A minibinder against the edge of a Bacillaceae cupin domain

A surface made largely of β-strands poses an awkward chemical problem: a binder must cover small hydrophobic side chains while satisfying the backbone groups and carboxylates between them. The target here, a quercetin 2,3-dioxygenase C-terminal cupin domain-containing protein from Bacillaceae, presented such a surface to a 70-residue minibinder. All structures and outcomes described were computed, and none was measured.

Target sequence: MLYAKPTMKNPSKAGYLEAYHLETENTKFSIHTVVGGYEAFDGVNNKNRFAYVLRGIGTAIYTPEDKTVATLLEDVEVRVPAGQSFKMDGQLRYALVESSDEAKVLENRKEENTISKSGNDSTLIFVLNGMGNLVIDGKIHVLREETLAEVPANTTYELKGNFKYIIAKG

Starting binder: GEPPWPVPTNPDPSTPRGRRKRRIFREVLAVQRAGGLTAPELRAAARRIIRRHRARDRAEDPNFPDGIDQ

The predicted pose of the binder on its target:
């Protein structure tokens, strides 16, 4: 199993810091922190974007019309279609999934633990809250809040415990 | 189509933190839908709403699980 962790310690220079990212065949996954400005994204040659607010308070604003489309709070999702420019304004920590496939938010409950198999592409799992285990070939990997896991292609895996997560094709 | 507002993730209604987040979101969305506020004003209103709900919950339960994400 491959996973990524935040390794950056650089302070924000422009009011934001990308804590880490993972880029796969289908998906760029990144964590962003905005401390006193905004982070802007143009719509040119972009994929669908899914933002999930992990912490803080902000606004999502479509550009160039400067239209507020969401007030951002913990656990708020924003789905921005390809072609739409926008900015994330305020004091925020958020996950951003840029994908050719649709990212989803799912919940695992221990009463209904999941056994799945990744497809021809890897599967990305990012834990939003709660905790549990990812089990591959009898090996147990702890899933904690903000853990990013990549399950290799064509791999059977089990999710155990009570947690909410983002899933995307890697 | 649909309104420009994104559909919120449903915070877990089975937990105290999830229920608070749902209450807060509903109030913040109502303020946004009423219109007339700039983005900074919306954020300020959201902050006030959050503080009120946190204070109420703490007064009713001093051990309320506030967490670090508030």
């Amino acid at each position: 199993m491959l996973y990524a962790k935040p390794t950056m310690k650089n302070p924000s220079k422009a009011g934001y810091l990308e804590a880490y990212h993972l880029e796969t065949e289908n998906t760029k996954f990144s964590i962003h922190t905005v401390v006193g400005g905004y982070e802007a994204f143009d719509g040119v040659n972009n994929k669908n974007r899914f933002a999930y607010v992990l912490r803080g308070i902000g606004t999502a604003i479509y550009t160039p019309e400067d239209k507020t489309v969401a007030t951002l709070l913990e656990d708020v999702e924003v789905r921005v279609p390809a072609g739409q420019s926008f900015k994330m304004d305020g004091q925020l920590r958020y996950a951003l999934v840029e994908s050719s496939d649709e990212a989803k938010v799912l919940e695992n409950r221990k009463e209904e633990n999941t056994i799945s198999k990744s497809g021809n592409d890897s599967t990305l799992i990012f834990v939003l809250n709660g905790m549990g285990n990812l089990v591959i070939d009898g090996k147990i990997h702890v899933l904690r809040e903000e853990t990013l896991a990549e399950v290799p292609a064509n791999t059977t895996y089990e999710l155990k415990g009570n947690f909410k997560y983002i899933i995307a094709k890697g | 189509g649909e309104p420009p507002w994104p559909v919120p993730t449903n915070p877990d209604p089975s937990t105290p933190r999830g229920r608070r987040k749902r209450r807060i979101f509903r109030e913040v969305l109502a303020v946004q839908r009423a219109g007339g506020l700039t983005a900074p004003e919306l954020r300020a209103a959201a902050r006030r709403i959050i503080r009120r709900h946190r204070a109420r919950d703490r007064a009713e339960d001093p051990n309320f699980p506030d967490g670090i994400d508030q």

The starting binder met the target with an N-terminal stretch containing a short strand, followed by two helices. Each variant was made from, and compared with, the best design up to that point, called the template.

R43H/D69E scored far below the template. The binder's R43, on the second helix, had lain across target I57, G58 and G90, hydrogen-bonded to T59 and formed a salt bridge with D89. Binder D69, in the C-terminal tail, had only grazed target E74. The variant could not be placed reliably. Histidine is shorter than arginine and mostly neutral, making it the likelier cause, though the mutations were not separated.

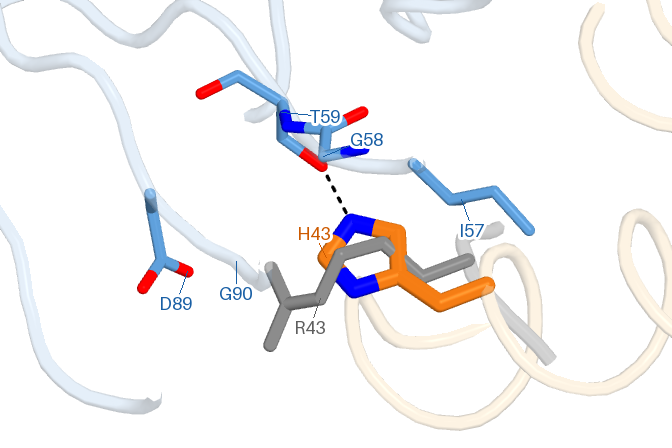
R43H near target I57, T59 and D89, with the old side chain gray, the new one orange and target residues blue, as in all close-ups. Only one of the repeated predictions is pictured each time, with dashes for its possible hydrogen bonds; the description keeps to bonds found in a majority of the models.

With I50V/G67L, predicted binding was weaker. Binder I50, on the second helix, had rested against target I57, whereas the valine only brushed L73. Leucine replaced a tail glycine that had no steady partner and scarcely reached target E74, while binder R43 lost touch with G90. Either the shorter side chain or a less flexible tail could have been responsible.

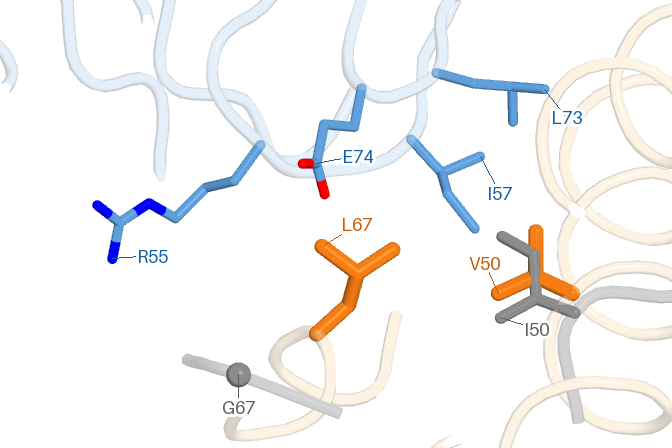
I50V/G67L with target R55, I57, L73 and E74.

T9P/D69N greatly reduced predicted binding, leaving no dependable model of the complex. T9, in the binder's strand, had hydrogen-bonded to target E77 and to the backbone of D75. Proline has neither a hydroxyl nor a backbone NH, so it plausibly disrupted this region, although the tail mutation could not be excluded.

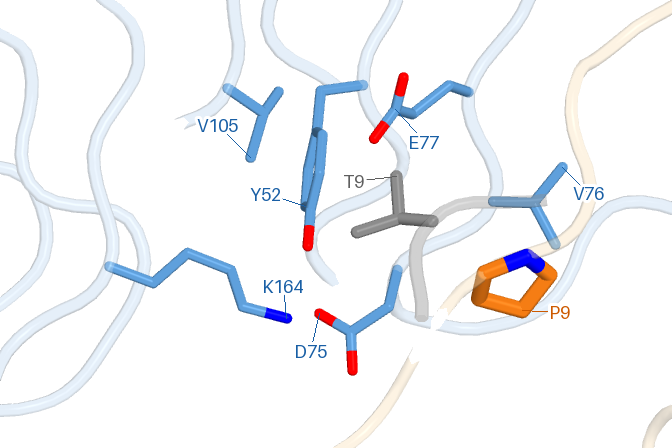
T9P beside target D75, V76 and E77.

R17T/R47D also scored far below the template. R17, on the binder's first helix, had no consistent target contact, but R47 on the second had leaned on target I57. Aspartate would replace that long aliphatic stem with a short, negative group at an already acidic site. This remained an inference, since both arginines changed and no reliable pose emerged.

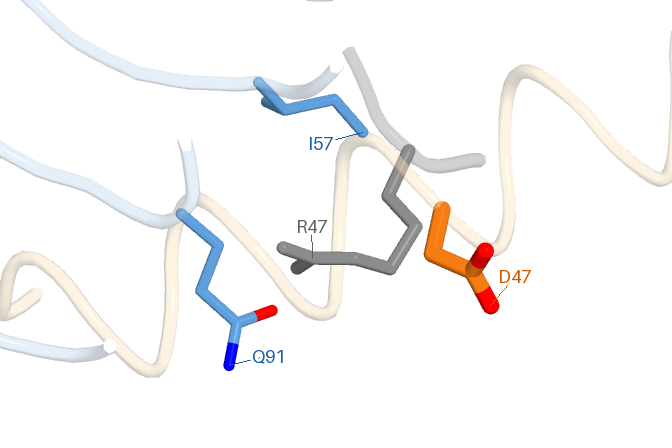
R47D near target I57 and Q91.

I50V alone left predicted binding essentially unchanged. The valine still reached target I57, while binder R43 shifted its packing from I57 to D89. Removing one methyl group was evidently tolerable, which pointed to G67L, alone or in combination, as the trouble in the earlier pair. The template kept its isoleucine.

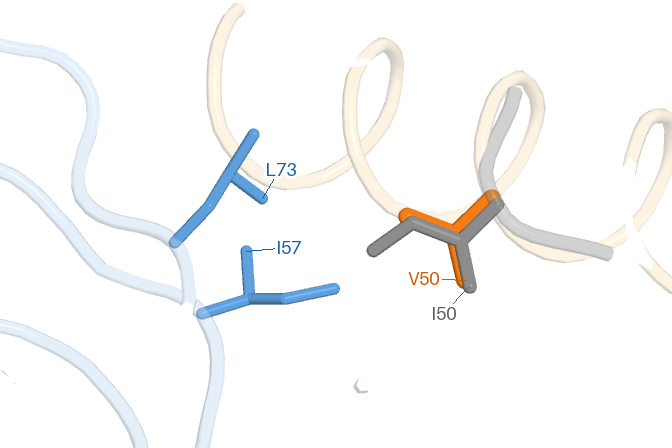
I50V with target I57 and L73.

Predicted binding was far weaker with K21S. From the binder's first helix, K21 had lain along target E74 and formed salt bridges with both E74 and D75. Serine offers neither the reach nor the charge, and the variant found no convincing position on the target. This single mutation suggested that pairing with the acidic patch was central to the interface.

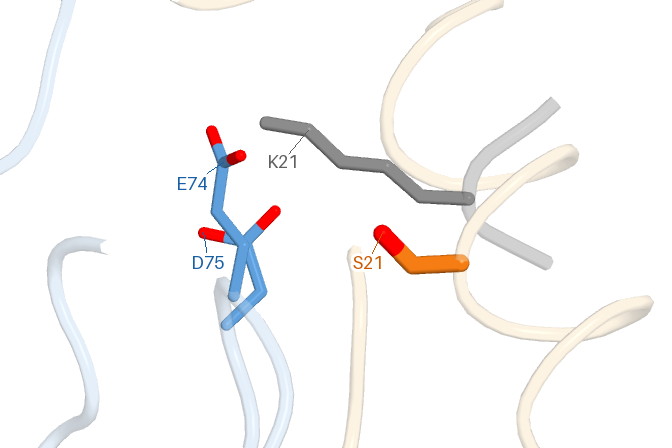
K21S facing target E74 and D75.

Q32I/A39S scored far below the template. Q32, on the binder's first helix, had rested on target A70 and hydrogen-bonded to both the backbone and side chain of T71, which an isoleucine side chain cannot do. A39, on the second helix, had sat against target T59, where serine would add a hydroxyl. The pose became uncertain, and the two effects could not be disentangled.

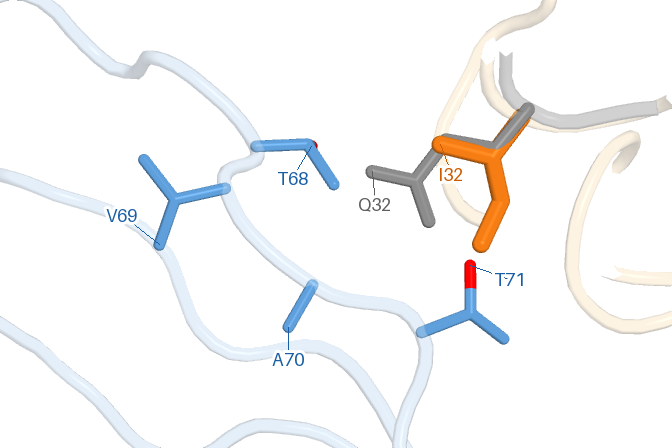
Q32I, laid onto the template's pose, with target T68, V69, A70 and T71.

F25L/I50A reduced predicted binding severely and gave no trustworthy complex. Both mutations shrank hydrophobic side chains on the binder's helices: F25 had covered target V76, and I50 had covered I57. Valine had sufficed at position 50, but alanine may have been too short, or the aromatic ring may have been needed.

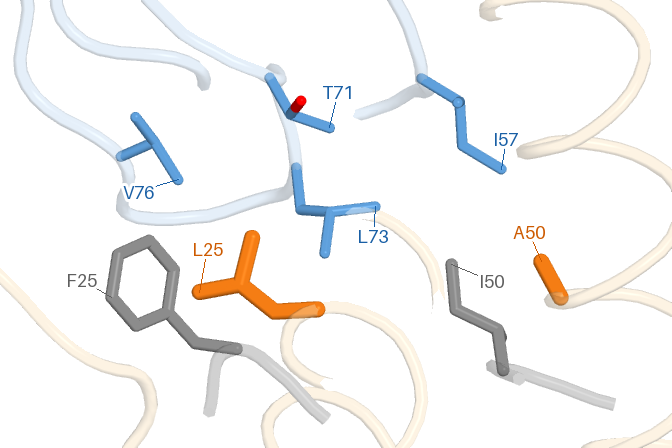
F25L/I50A with target I57, T71, L73 and V76.

For K21V/A39V, predicted binding was again far weaker. Valine at binder position 21 could not form the salt bridges to target E74 and D75, and at 39 it would bring a branched side chain against T59. The binder was not placed with confidence. Given K21S, losing the lysine was probably enough, so little was learned about A39V.

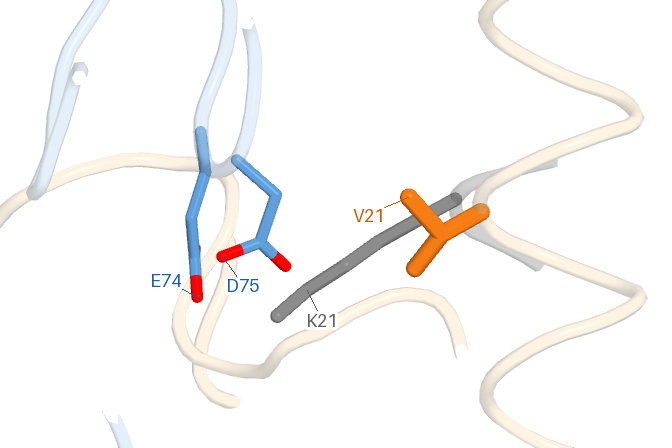
K21V, laid onto the template's pose, beside target E74 and D75.

K21H/D69K scored far below the template, with no settled binding mode. Histidine is polar but lacks lysine's length and dependable charge, so it probably could not engage target E74 and D75 as K21 had. A new lysine in the binder's tail, where D69 had been near E74, did not compensate.

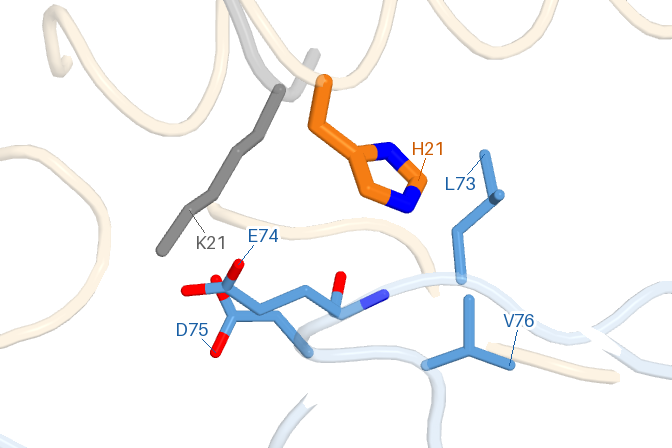
K21H with target L73, E74, D75 and V76.

Q32M on its own sharply reduced predicted binding. Methionine is about as long as glutamine and could in principle still cover target A70, but it lacks the amide that had bonded to T71. The loss of a reliable pose, as with the isoleucine variant, suggested that binder position 32 depended on hydrogen bonding more than bulk.

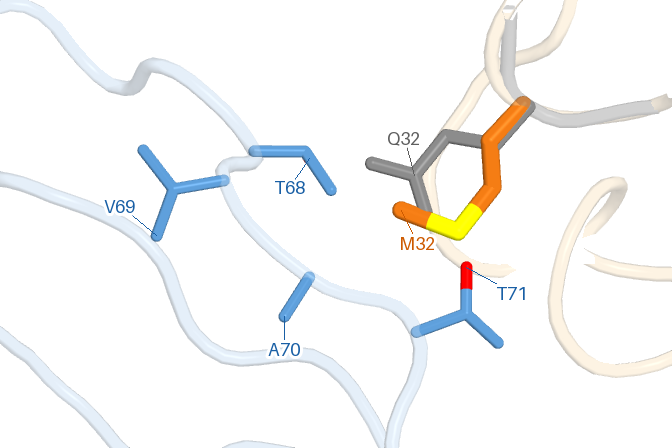
Q32M, laid onto the template's pose, near target A70 and T71.

V28A/D69N scored above the template and replaced it. V28, on the binder's first helix, had pressed against target T71, while alanine only skimmed T71 and L73. N69 lightly touched target R55, G56 and E74, and binder P4 gained contacts with Y62 and V80. Removing a negative charge near E74 may have helped, as may the extra room at 28, but neither was isolated. The presence of D69N here also made T9P the likelier cause of the earlier loss.

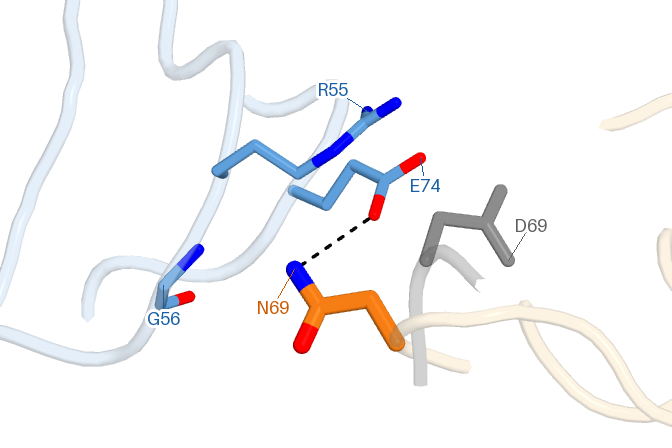
D69N, with the old binder laid onto the new pose, beside target R55, G56 and E74.

P8E/N69Q improved predicted binding and became the next template. P8, in the binder's strand, had only marginal contact with target D75 and V76. Glutamate formed a backbone-to-backbone hydrogen bond with target E77, despite bringing like charges together, while Q69 merely grazed E74. Nearby, binder W5 picked up target Y62, V7 picked up A70 and T9 picked up V76, although P4 lost V80 and P6 lost A70.

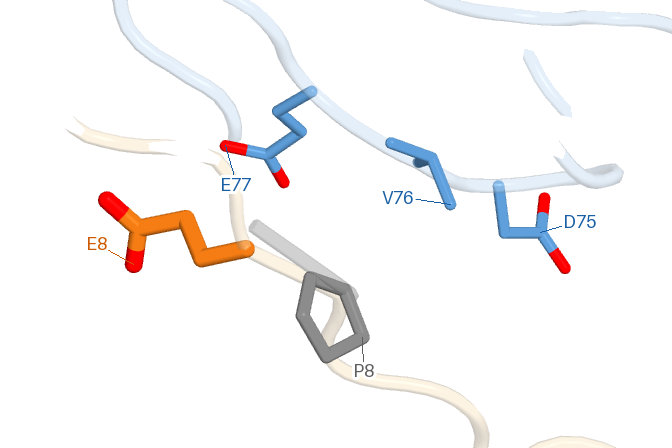
P8E alongside target D75, V76 and E77.

The reversion E8P, with Q69 retained, scored below the template. The backbone bond to target E77 disappeared, as did the contacts of binder V7 with A70 and T9 with V76. New contacts from binder P3 and P4 did not make up for this. Position 8 therefore mattered in its own right, probably because strand pairing needs the backbone NH that proline lacks. Nothing showed that the glutamate's charge was useful.

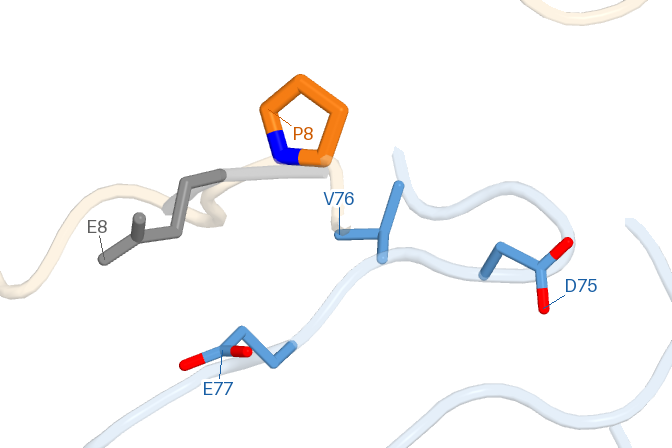
E8P alongside target D75, V76 and E77.

With A39Y/Q69N, predicted binding was far weaker and the pose was no longer credible. Asparagine at binder position 69 had been accommodated in an earlier template, so suspicion fell on the tyrosine. Its ring probably could not fit where alanine had sat against target T59.

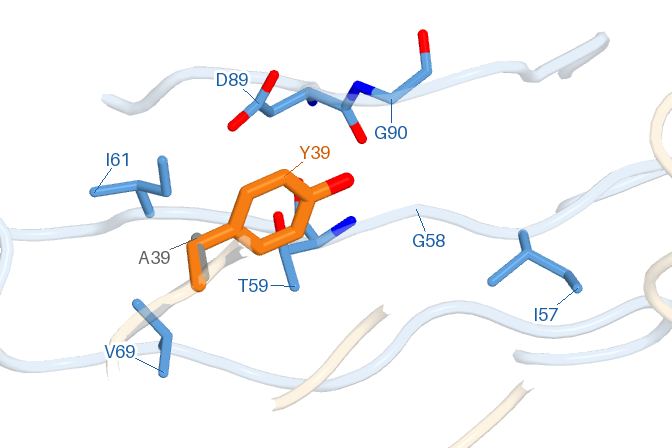
A39Y, laid onto the template's pose, among target I57, T59, I61 and D89.

A39R scored below the template. The arginine kept the contact with target T59, reached I61, hydrogen-bonded to T68 and the backbone of D66, and formed a salt bridge with D66. However, binder R43, one helical turn away, lost its hydrogen bond to T59. The added bulk seemed to disturb an existing interaction worth more than the new ones.

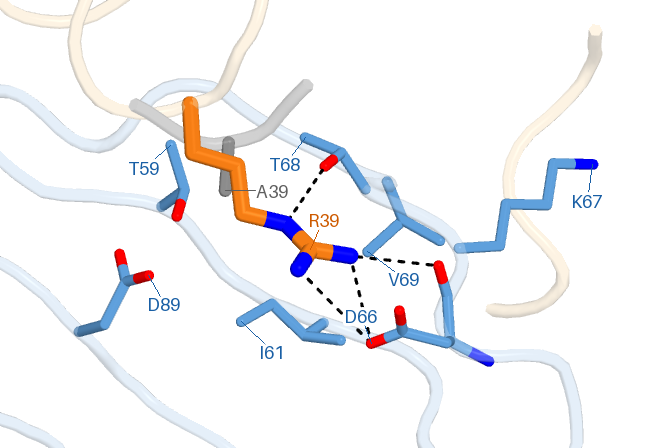
A39R with target T59, I61, D66 and T68.

L37I/R47Y greatly reduced predicted binding. In the loop between the binder's helices, L37 had lacked a steady partner, and isoleucine just reached target V69. Y47 lay against target I57 as arginine had, and binder L42 gained T71, but R43 again lost its bond to T59. These modest changes did not fully explain so large a drop, although the loss of positive charge at 47 may have contributed.

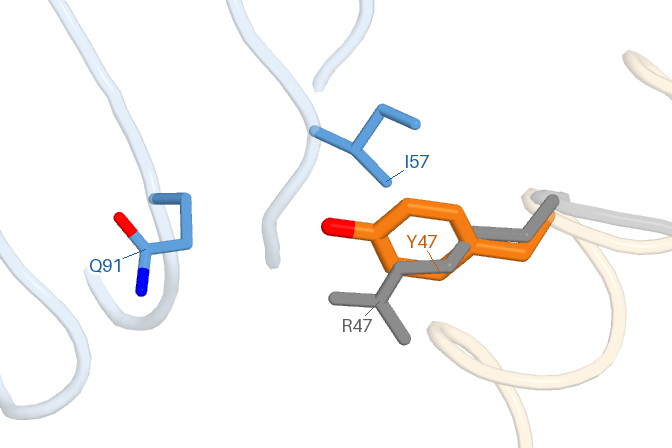
R47Y near target I57 and Q91.

Predicted binding was stronger with P11A, which was kept. In the loop after the binder's strand, proline had brushed target K164, and alanine touched K164 and D75 only lightly. The larger changes lay elsewhere: binder W5 and V7 gained contact with target V78, and W5 hydrogen-bonded to Q84, while T9 lost V76 and its bond to the D75 backbone. Removing the proline ring may have let the N-terminal stretch settle more favorably.

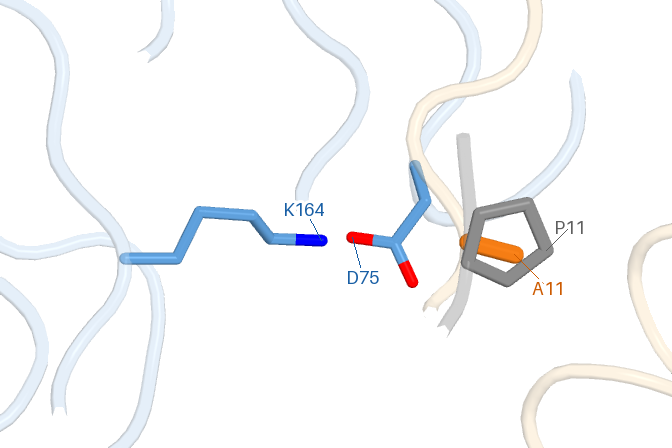
P11A beside target D75 and K164.

This variant was the best design overall. It carried P8E/P11A/V28A/D69Q relative to the start, scored far above it and had a confidently predicted interface.

Final binder: GEPPWPVETNADPSTPRGRRKRRIFREALAVQRAGGLTAPELRAAARRIIRRHRARDRAEDPNFPDGIQQ

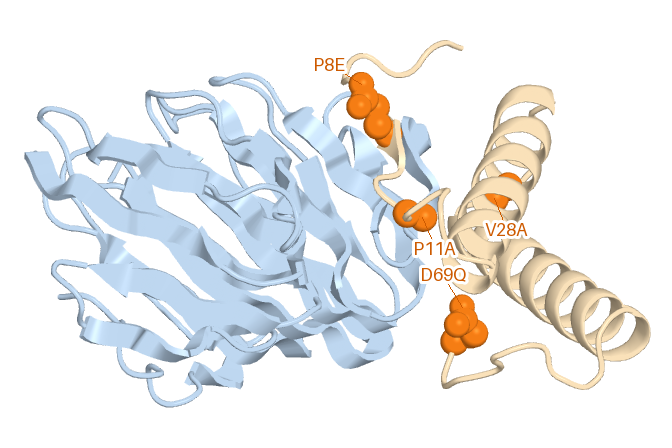
The whole final complex, with the target pale blue, the binder pale orange and side chains that differ from the start as orange spheres.

The predictions favored a binder that paired with the target's strand edge, with the backbones of binder P6, E8 and N10 bonded to target R79, E77 and D75. Proline was disfavored at 8 and 11, and probably at 9, although it served at 6. Binder W5 lay in a largely hydrophobic patch including target Y62, V69, V78, V80 and F86, but was never varied.

On the helices, the models favored a long cation at binder position 21 for target E74 and D75, a hydrogen-bonding amide at 32 for T71, and a small residue at 39 against T59. Evidence from paired mutations also supported keeping arginine at 43 for T59 and D89, arginine at 47 beside I57, and phenylalanine at 25 over V76. Isoleucine or valine served at 50, and the best designs had alanine at 28 and a neutral amide at 69. The changes to avoid were removing the lysine's charge, making position 32 purely hydrophobic, and adding bulk near T59, even when that bulk brought new contacts.